# A helical minibinder against a DUF1987 protein

The target was a DUF1987 domain-containing protein from Crocinitomix. Its binding site consisted mostly of loops, where many acidic side chains lay alongside two tyrosines, a small nonpolar patch and an exposed lysine.

Target sequence: MQFEIKPTLKTPHVLLNNEDGLILIAGISIPEDPYTFYTPFNQELESYFNQSPTKTVFEFKLEYFNTSSTLVIRNILKFLAEKTNNSDILVKWYYEEYDEDMKVAGEEFDTLIKPLNISLIAVKEFK

Starting minibinder, 65 residues: GKSPLQLFKDRAEDFAVEMLPEYPKSPKIKKVLKQILKAVDSDAPTAKADIERLYPEHEAEVAAQ

A model of the two together, with the target as the first chain:
């Protein structure tokens, strides 16, 4: 079963594939109300981990996110960190090579959320 | 409704998000567009307060390592 929120110019593409253990947040995150936008995903994420998945790969391919999205992303990552005792979780944080702000954001999350395994991945461009 | 300043910020945000996909291979232009998005970010004071709350915890954890 797959959960999806389709992207808009100001909100990301969100995918959660239960069968494959693959989760994606991609694009631009400038929602007018970030808690309302992310609540359905957060509920689905909780339901996914209640099924005791063995392995999960969670990808962040964010071209840009605004200040209000930072807290939501941090809370998602803290939730994932709480689940690492019972599940193998790999977070991939993608950033474009020229985008130092996005690289630094990933580094700060990696430092802040200690038990979580966050891999920083540089790309030349998002497709 | 909105003040003239807020209306300008909304239009600048719209312009920047509309233009980003037009320049997928142009880092210099993308940087300018992202700086526009940062400049019109109306939530900056709230996010800064959240970051300041996180910094004391982060600094203590780094020092303990």
């Amino acid at each position: 079963m797959q959960f999806e929120i389709k992207p808009t110019l100001k909100t990301p593409h969100v995918l959660l594939n239960n069968e494959d253990g693959l989760i994606l947040i991609a694009g631009i995150s400038i929602p007018e109300d970030p808690y309302t936008f992310y609540t359905p995903f957060n509920q689905e994420l909780e339901s996914y981990f209640n099924q005791s998945p063995t392995k999960t790969v969670f990808e962040f391919k964010l071209e840009y996110f605004n200040t209000s999205s930072t807290l939501v992303i941090r809370n998602i990552l803290k939730f994932l960190a709480e689940k690492t005792n019972n599940s193998d979780i790999l977070v991939k944080w993608y950033y474009e090579e020229y985008d130092e702000d996005m690289k630094v954001a990933g580094e700060e999350f990696d430092t802040l959320i200690k038990p979580l395994n966050i891999s920083l991945i540089a790309v030349k461009e998002f497709k | 409704g909105k003040s003239p300043l807020q209306l300008f910020k909304d239009r600048a945000e719209d312009f920047a998000v509309e233009m980003l996909p037009e320049y997928p291979k142009s880092p210099k232009i993308k940087k300018v567009l992202k700086q526009i998005l940062k400049a019109v970010d109306s939530d900056a004071p709230t996010a800064k307060a959240d970051i300041e709350r996180l910094y004391p915890e982060h600094e203590a954890e780094v020092a303990a390592q």

Nothing was measured at the bench: all structures and effects on binding were computed.

In the starting model, binder helix 1 met target K10 through E13, D14 and V17. Helix 2 supplied most other contacts, including those of K30, K34 and K38 with the target's acids. Each mutant was made from, and compared with, the best design so far, called the template.

## 1. K34→T

Binder K34, in helix 2, formed salt bridges with target E96 and D99, hydrogen-bonded to Y98 and the E63 backbone, and lay against E63 and Y64. The predicted effect of threonine on affinity was severely detrimental. The mutant could not be placed reliably on the target, probably because a short, neutral side chain could replace neither the reach nor the charge of lysine.

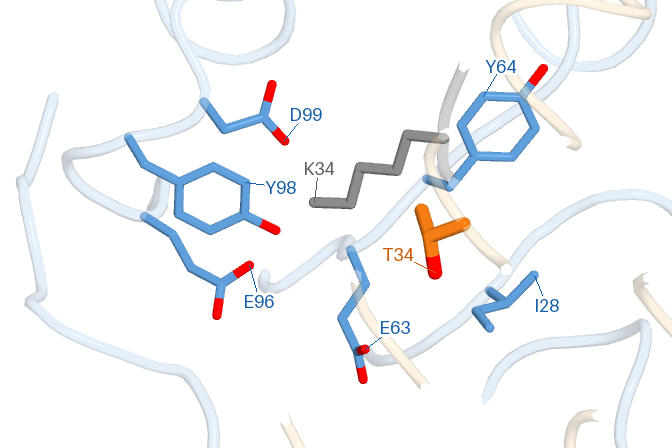
K34→T among target I28, E63, Y64, E96, Y98 and D99, with the old side chain gray, the new one orange and target residues blue. The close-ups each come from a single predicted structure, whose polar contacts are dashed; the text counts only contacts that most of the models share.

## 2. Q35→E

Binder Q35, in helix 2, had no persistent contact with the target. Glutamate was predicted to make the mutant a looser binder than the template. The new carboxylate sat near target D101, suggesting that even a position without a partner could introduce repulsion.

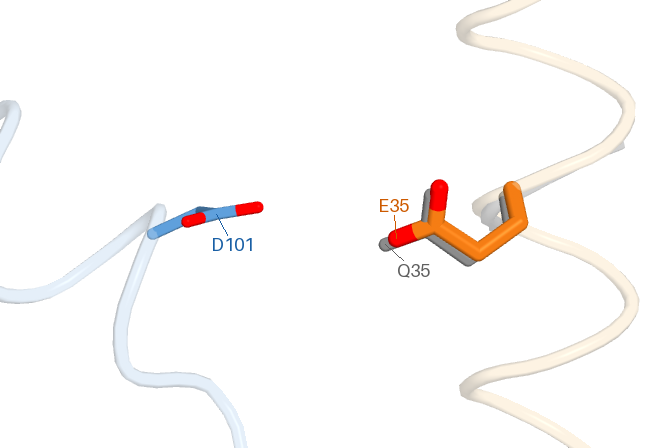
Q35→E beside target D101.

## 3. P24→R + K30→R

Binder P24, in the loop between helices 1 and 2, only grazed target E125. K30, in helix 2, paired with target E63 and E96 and rested on Y98. With both edits, affinity was expected to increase, and this mutant became the template.

The binder shifted, and R24 formed a salt bridge with target E63 while lying against K127. R30 kept the lysine's contacts and added a hydrogen bond to target Y98, although binder K34 lost its packing against E63. Added positive charge and guanidinium hydrogen bonding plausibly suited this acidic surface, but neither edit could be credited alone.

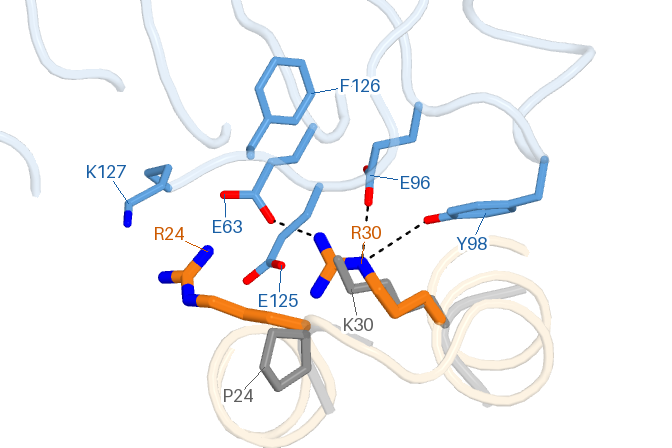
P24→R + K30→R with target E63, E96, Y98, E125, F126 and K127.

## 4. F15→Y

Binder F15, in helix 1, made no lasting contact with the target. The computed effect of tyrosine on affinity was beneficial, and the edit joined both arginines in the template. Y15 found no steady partner either, but the binder settled differently on the site. The hydroxyl may have acted through the binder's own structure; the contacts did not explain the gain.

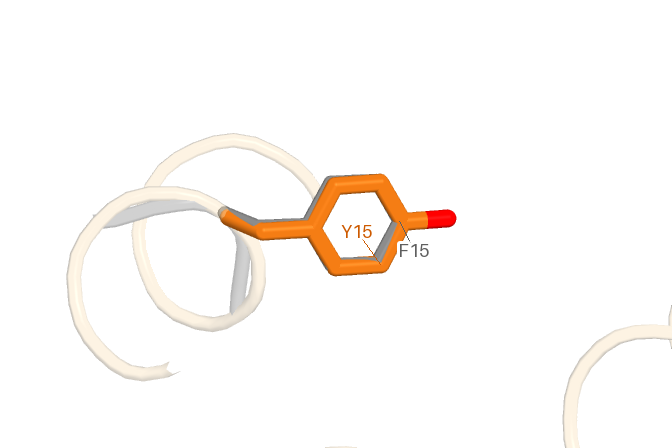
F15→Y, with no target residue near enough to be drawn.

## 5. E18→Q + K34→E

Binder E18, in helix 1, brushed target L9, while K34 bridged target E96 and D99. The edits were predicted to give a far looser binder. Q18 still brushed L9. E34 kept only the packing against target Y64 and brought negative charge close to D99, and binder K38 lost its salt bridge to target D101. Charge reversal was the likelier cause, though it was not tested alone.

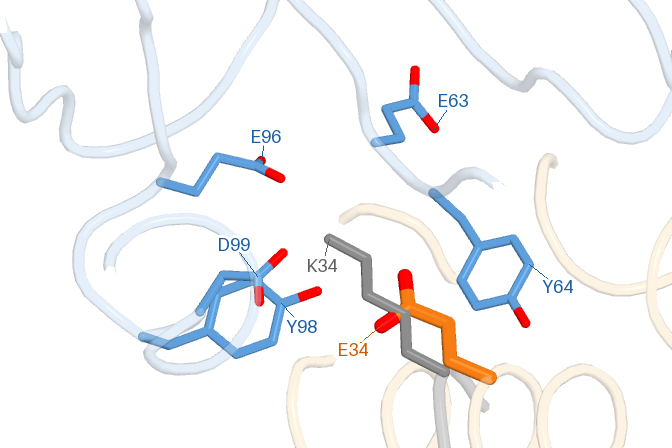
K34→E with target E63, Y64, E96, Y98 and D99.

## 6. D41→S

Binder D41, in helix 2, lay against target N66 and hydrogen-bonded to both the backbone and the side chain of T67. With serine, affinity was expected to fall steeply. S41 only skimmed target Y64 and N66. The binder moved, its D43 taking up contacts with N66 and T67 as its L37 left target I30. These substitute contacts apparently could not replace a carboxylate placed to accept hydrogen bonds from T67.

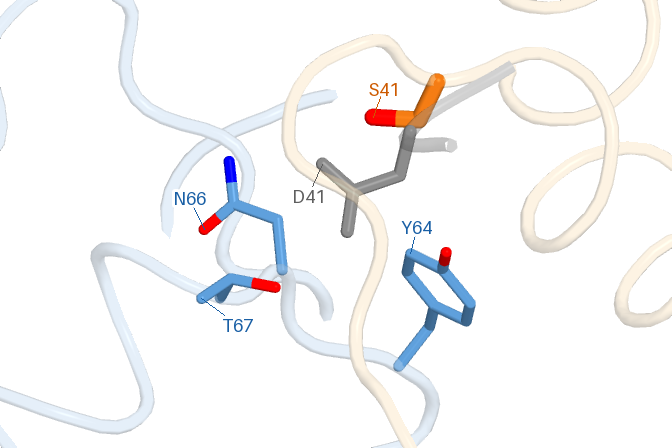
D41→S with target Y64, N66 and T67.

## 7. V17→M + R30→A

Binder V17, in helix 1, rested on target K10, and R30 engaged target E63, E96 and Y98. The modelled effect on affinity was detrimental. M17 spread across target L9, K10, I28 and I30, whereas A30 retained only packing with Y98. Binder R24 gained packing with target E63, but E13 and L37 lost theirs with target K10 and I30, respectively. The broader nonpolar contact seemingly failed to repay the lost salt bridges, although the methionine might have carried its own cost.

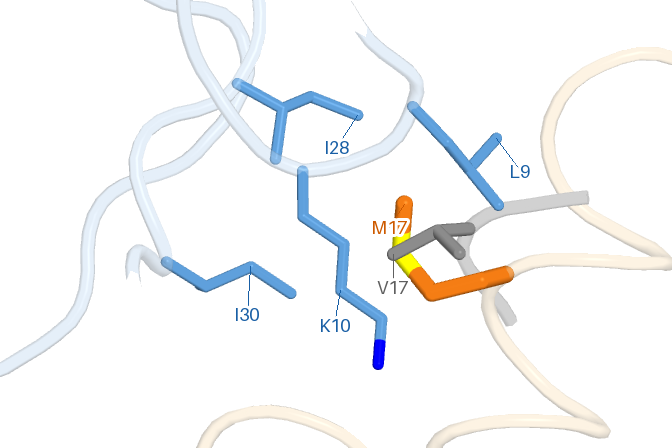
V17→M with target L9, K10, I28 and I30.

## 8. D14→E + K34→Q

Binder D14, in helix 1, paired with target K10, as K34 did with target E96 and D99. This mutant was predicted to bind much more loosely than the template. E14 had no stable partner. Q34 hydrogen-bonded to target Y98, D99 and the E63 backbone, but could form no salt bridge. Neutral hydrogen bonds appeared a poor substitute for ion pairs, though both edits removed such pairs and either could have contributed.

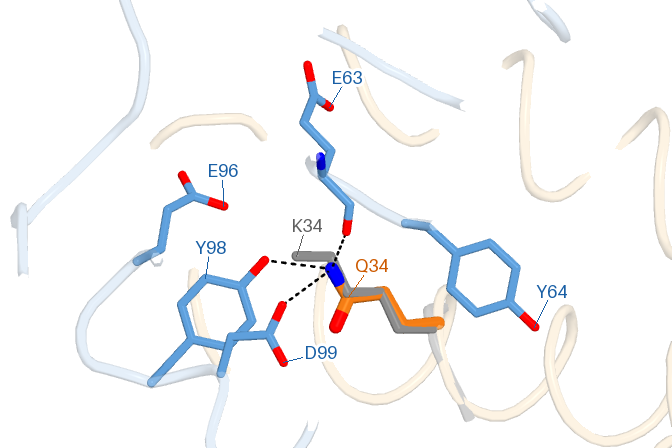
K34→Q with target E63, Y64, E96, Y98 and D99.

## 9. L20→G

Binder L20, in helix 1, made only glancing contact with target I28. With glycine, affinity was expected to decrease sharply. That contact vanished, binder R30 lost its salt bridge to target E63, and binder L37 left target I30, despite new packing by E13 and V17 in helix 1. Glycine removes bulk and favors helices poorly, so it may have loosened the framework that positioned these side chains.

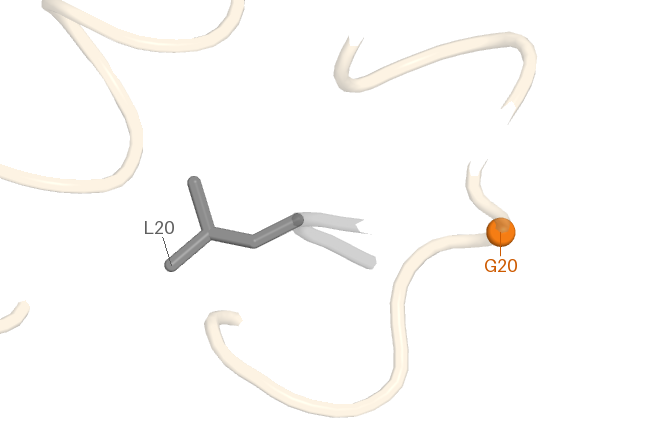
L20→G, with the old binder overlaid on the new pose and no target residue close enough to be drawn.

## 10. E13→V

Binder E13, in helix 1, lay along target K10 and formed a salt bridge with it. The predicted effect of valine on affinity was strongly detrimental. V13 scarcely reached target K10 and I30, and the binder shifted. The lost ion pair was a likely reason, perhaps compounded by a short, β-branched residue in a helix.

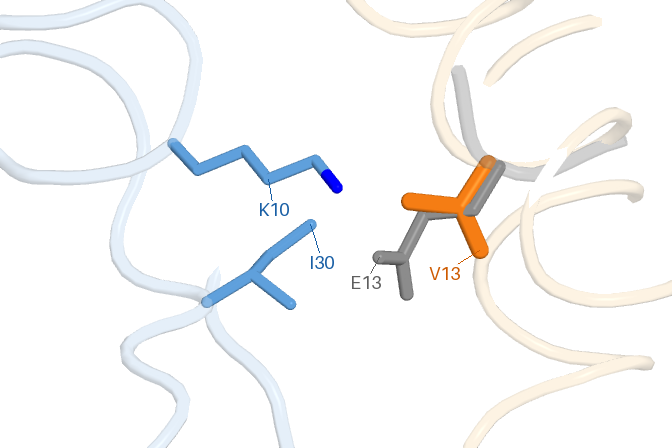
E13→V with target K10 and I30.

## 11. P27→L + K34→L

Binder P27, early in helix 2, rested on target Y98, while K34 held its polar network around target E96 and D99. The two leucines were computed to make a much looser binder. No dependable bound arrangement emerged. A nonpolar side chain among the target's carboxylates was the probable fault, in keeping with earlier edits of K34, but the share of L27 was unresolved.

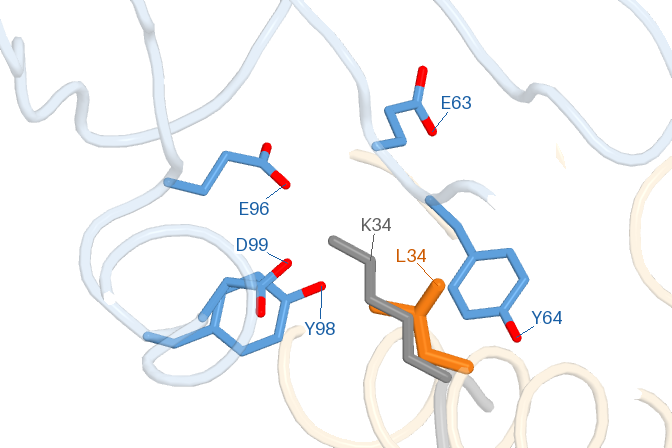
K34→L with target E63, Y64, E96, Y98 and D99.

## 12. E13→Y

This edit replaced binder E13, the salt-bridge partner of target K10, with an aromatic residue. Affinity was expected to decrease. Y13 lay against target I30 instead, binder V17 moved from target K10 to L9, and binder L37 lost I30. The new packing may explain why the predicted penalty was smaller than with valine, but neither residue could supply the charge that complemented K10.

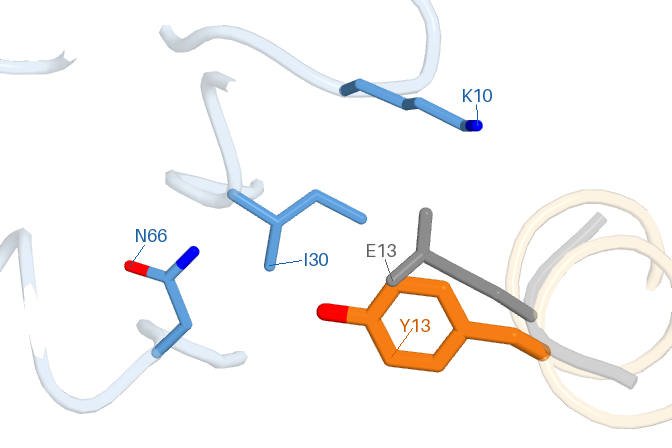
E13→Y with target K10, I30 and N66.

## 13. K31→M + L37→R

In helix 2, binder K31 leaned on target Y98, while L37 covered target I30 and Y64 and hydrogen-bonded to Y64 through its own backbone. The computed effect on affinity was severely detrimental. The model found no trustworthy placement for the mutant. Arginine probably suited the nonpolar patch badly, although the loss of charge at binder position 31 could also have mattered.

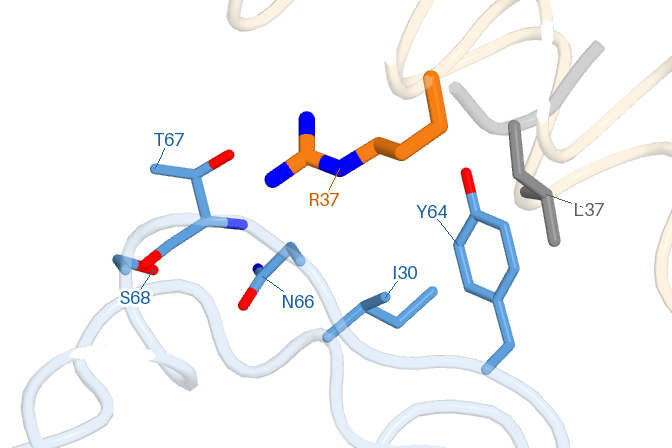
L37→R with target I30, Y64, N66, T67 and S68.

## 14. R30→H + L37→F

Binder R30 formed salt bridges with target E63 and E96, and L37 sat against target I30 and Y64. The edits were predicted to loosen binding greatly. H30 touched and hydrogen-bonded to target E63 and Y98 but made neither salt bridge. F37 preserved the leucine's contacts, yet neighboring K38 lost its backbone hydrogen bond to target Y64. A largely neutral histidine, a bulkier ring at position 37, or both could have been responsible.

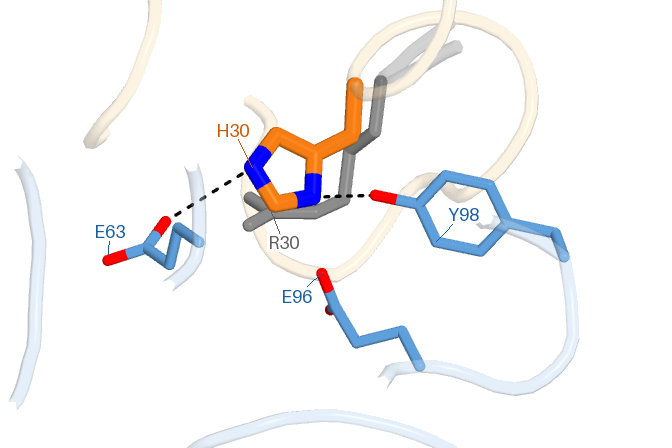
R30→H with target E63, E96 and Y98.

## 15. P27→A

Binder P27 lay against target Y98. With alanine, affinity was expected to stay about the same, and the template was kept. A27 made the same contact, suggesting that a small nonpolar surface sufficed and the proline ring was dispensable.

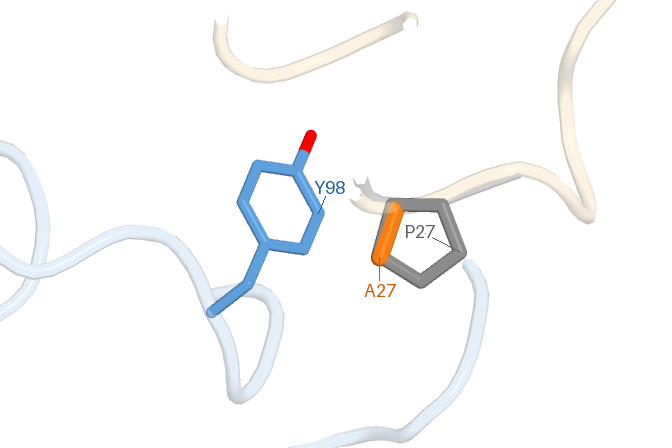
P27→A beside target Y98.

## 16. K34→R

Besides pairing with target E96 and D99, binder K34 contacted Y64, Y98 and the E63 backbone. The modelled effect of arginine on affinity was strongly detrimental. R34 kept the salt bridges and the hydrogen bond to Y98, but lost the E63 backbone and Y64. Along helix 2, binder K31, L37 and K38 lost contacts with target Y98, I30 and Y64, respectively. Charge alone seemed insufficient: the broad guanidinium probably did not fit where the compact ammonium group had.

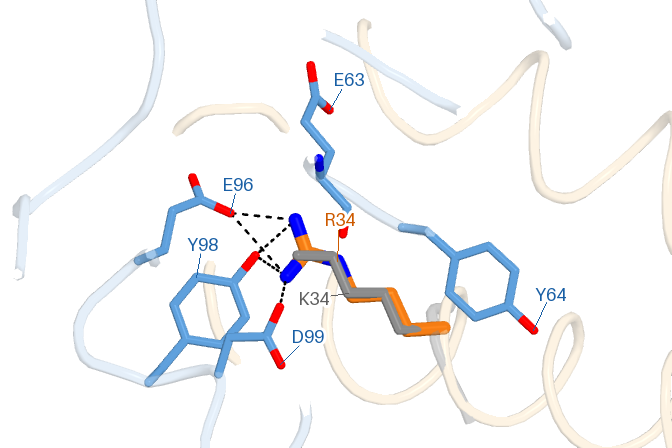
K34→R with target E63, Y64, E96, Y98 and D99.

## 17. D41→A

Binder D41 touched target N66 and hydrogen-bonded to T67. Alanine was predicted to make the mutant a far looser binder. Its position on the target was too uncertain to assign contacts. A methyl group cannot accept hydrogen bonds, and together with the serine result this pointed to the carboxylate as an anchor for this end of helix 2.

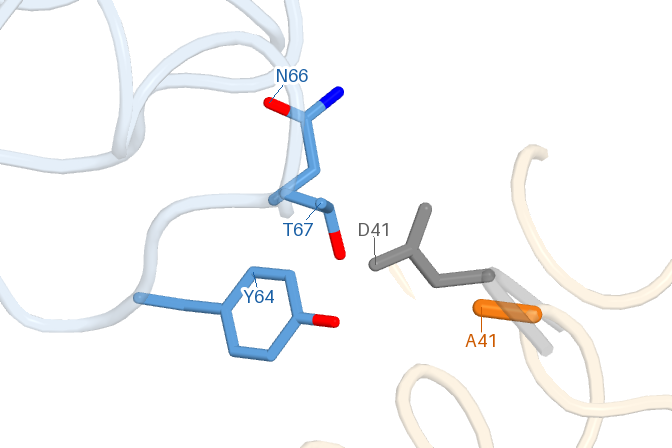
D41→A with target Y64, N66 and T67.

## 18. R24→A

Binder R24 reached from the loop to form a salt bridge with target E63. With alanine, affinity was expected to drop substantially. A24 merely grazed target E125, and the binder shifted: its A47 and I51 met target T67 and L71, respectively, while its D41 lost packing with N66. The arginine had probably helped to hold the binder's orientation, which supported a role for it in the earlier paired gain.

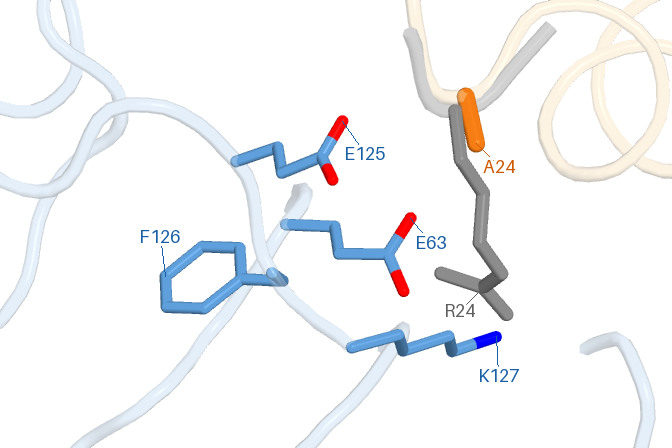
R24→A with target E63, E125, F126 and K127.

## The final design and what the target wanted

The best design was mutant 4, carrying F15→Y + P24→R + K30→R. It was predicted to bind far better than the starting design, and its interface was modelled with confidence.

Final sequence: GKSPLQLFKDRAEDYAVEMLPEYRKSPKIRKVLKQILKAVDSDAPTAKADIERLYPEHEAEVAAQ

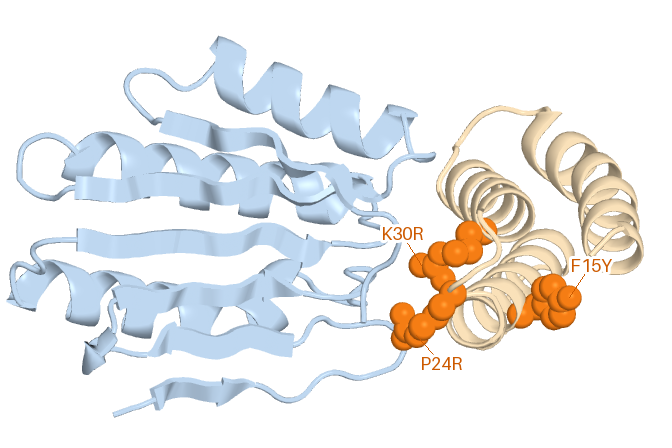
The whole final complex, with the target pale blue, the binder pale orange and side chains that differ from the start as orange spheres.

The predictions favored well-placed positive charge against target E63, E96 and D99. Binder position 34 called specifically for lysine, since even arginine fared badly. Arginine was favored at 24 and also at 30, although position 30 was only ever edited alongside another. Two binder acids mattered as well: glutamate at 13, opposite target K10, and aspartate at 41, hydrogen-bonded to target T67.

Around these anchors, the favored binder kept leucine at 37 against target I30 and Y64, aspartate at 14 beside target K10, and lysine at 38 beside target D101, though none was tested alone. Position 27 accepted proline or alanine against target Y98. Tyrosine at 15 and leucine at 20 were preferred despite little or no target contact, perhaps for structural reasons. The predictions argued against placing acids near target D99 or D101, putting glycine at binder position 20, and trading salt bridges for neutral hydrogen bonds or extra nonpolar contact.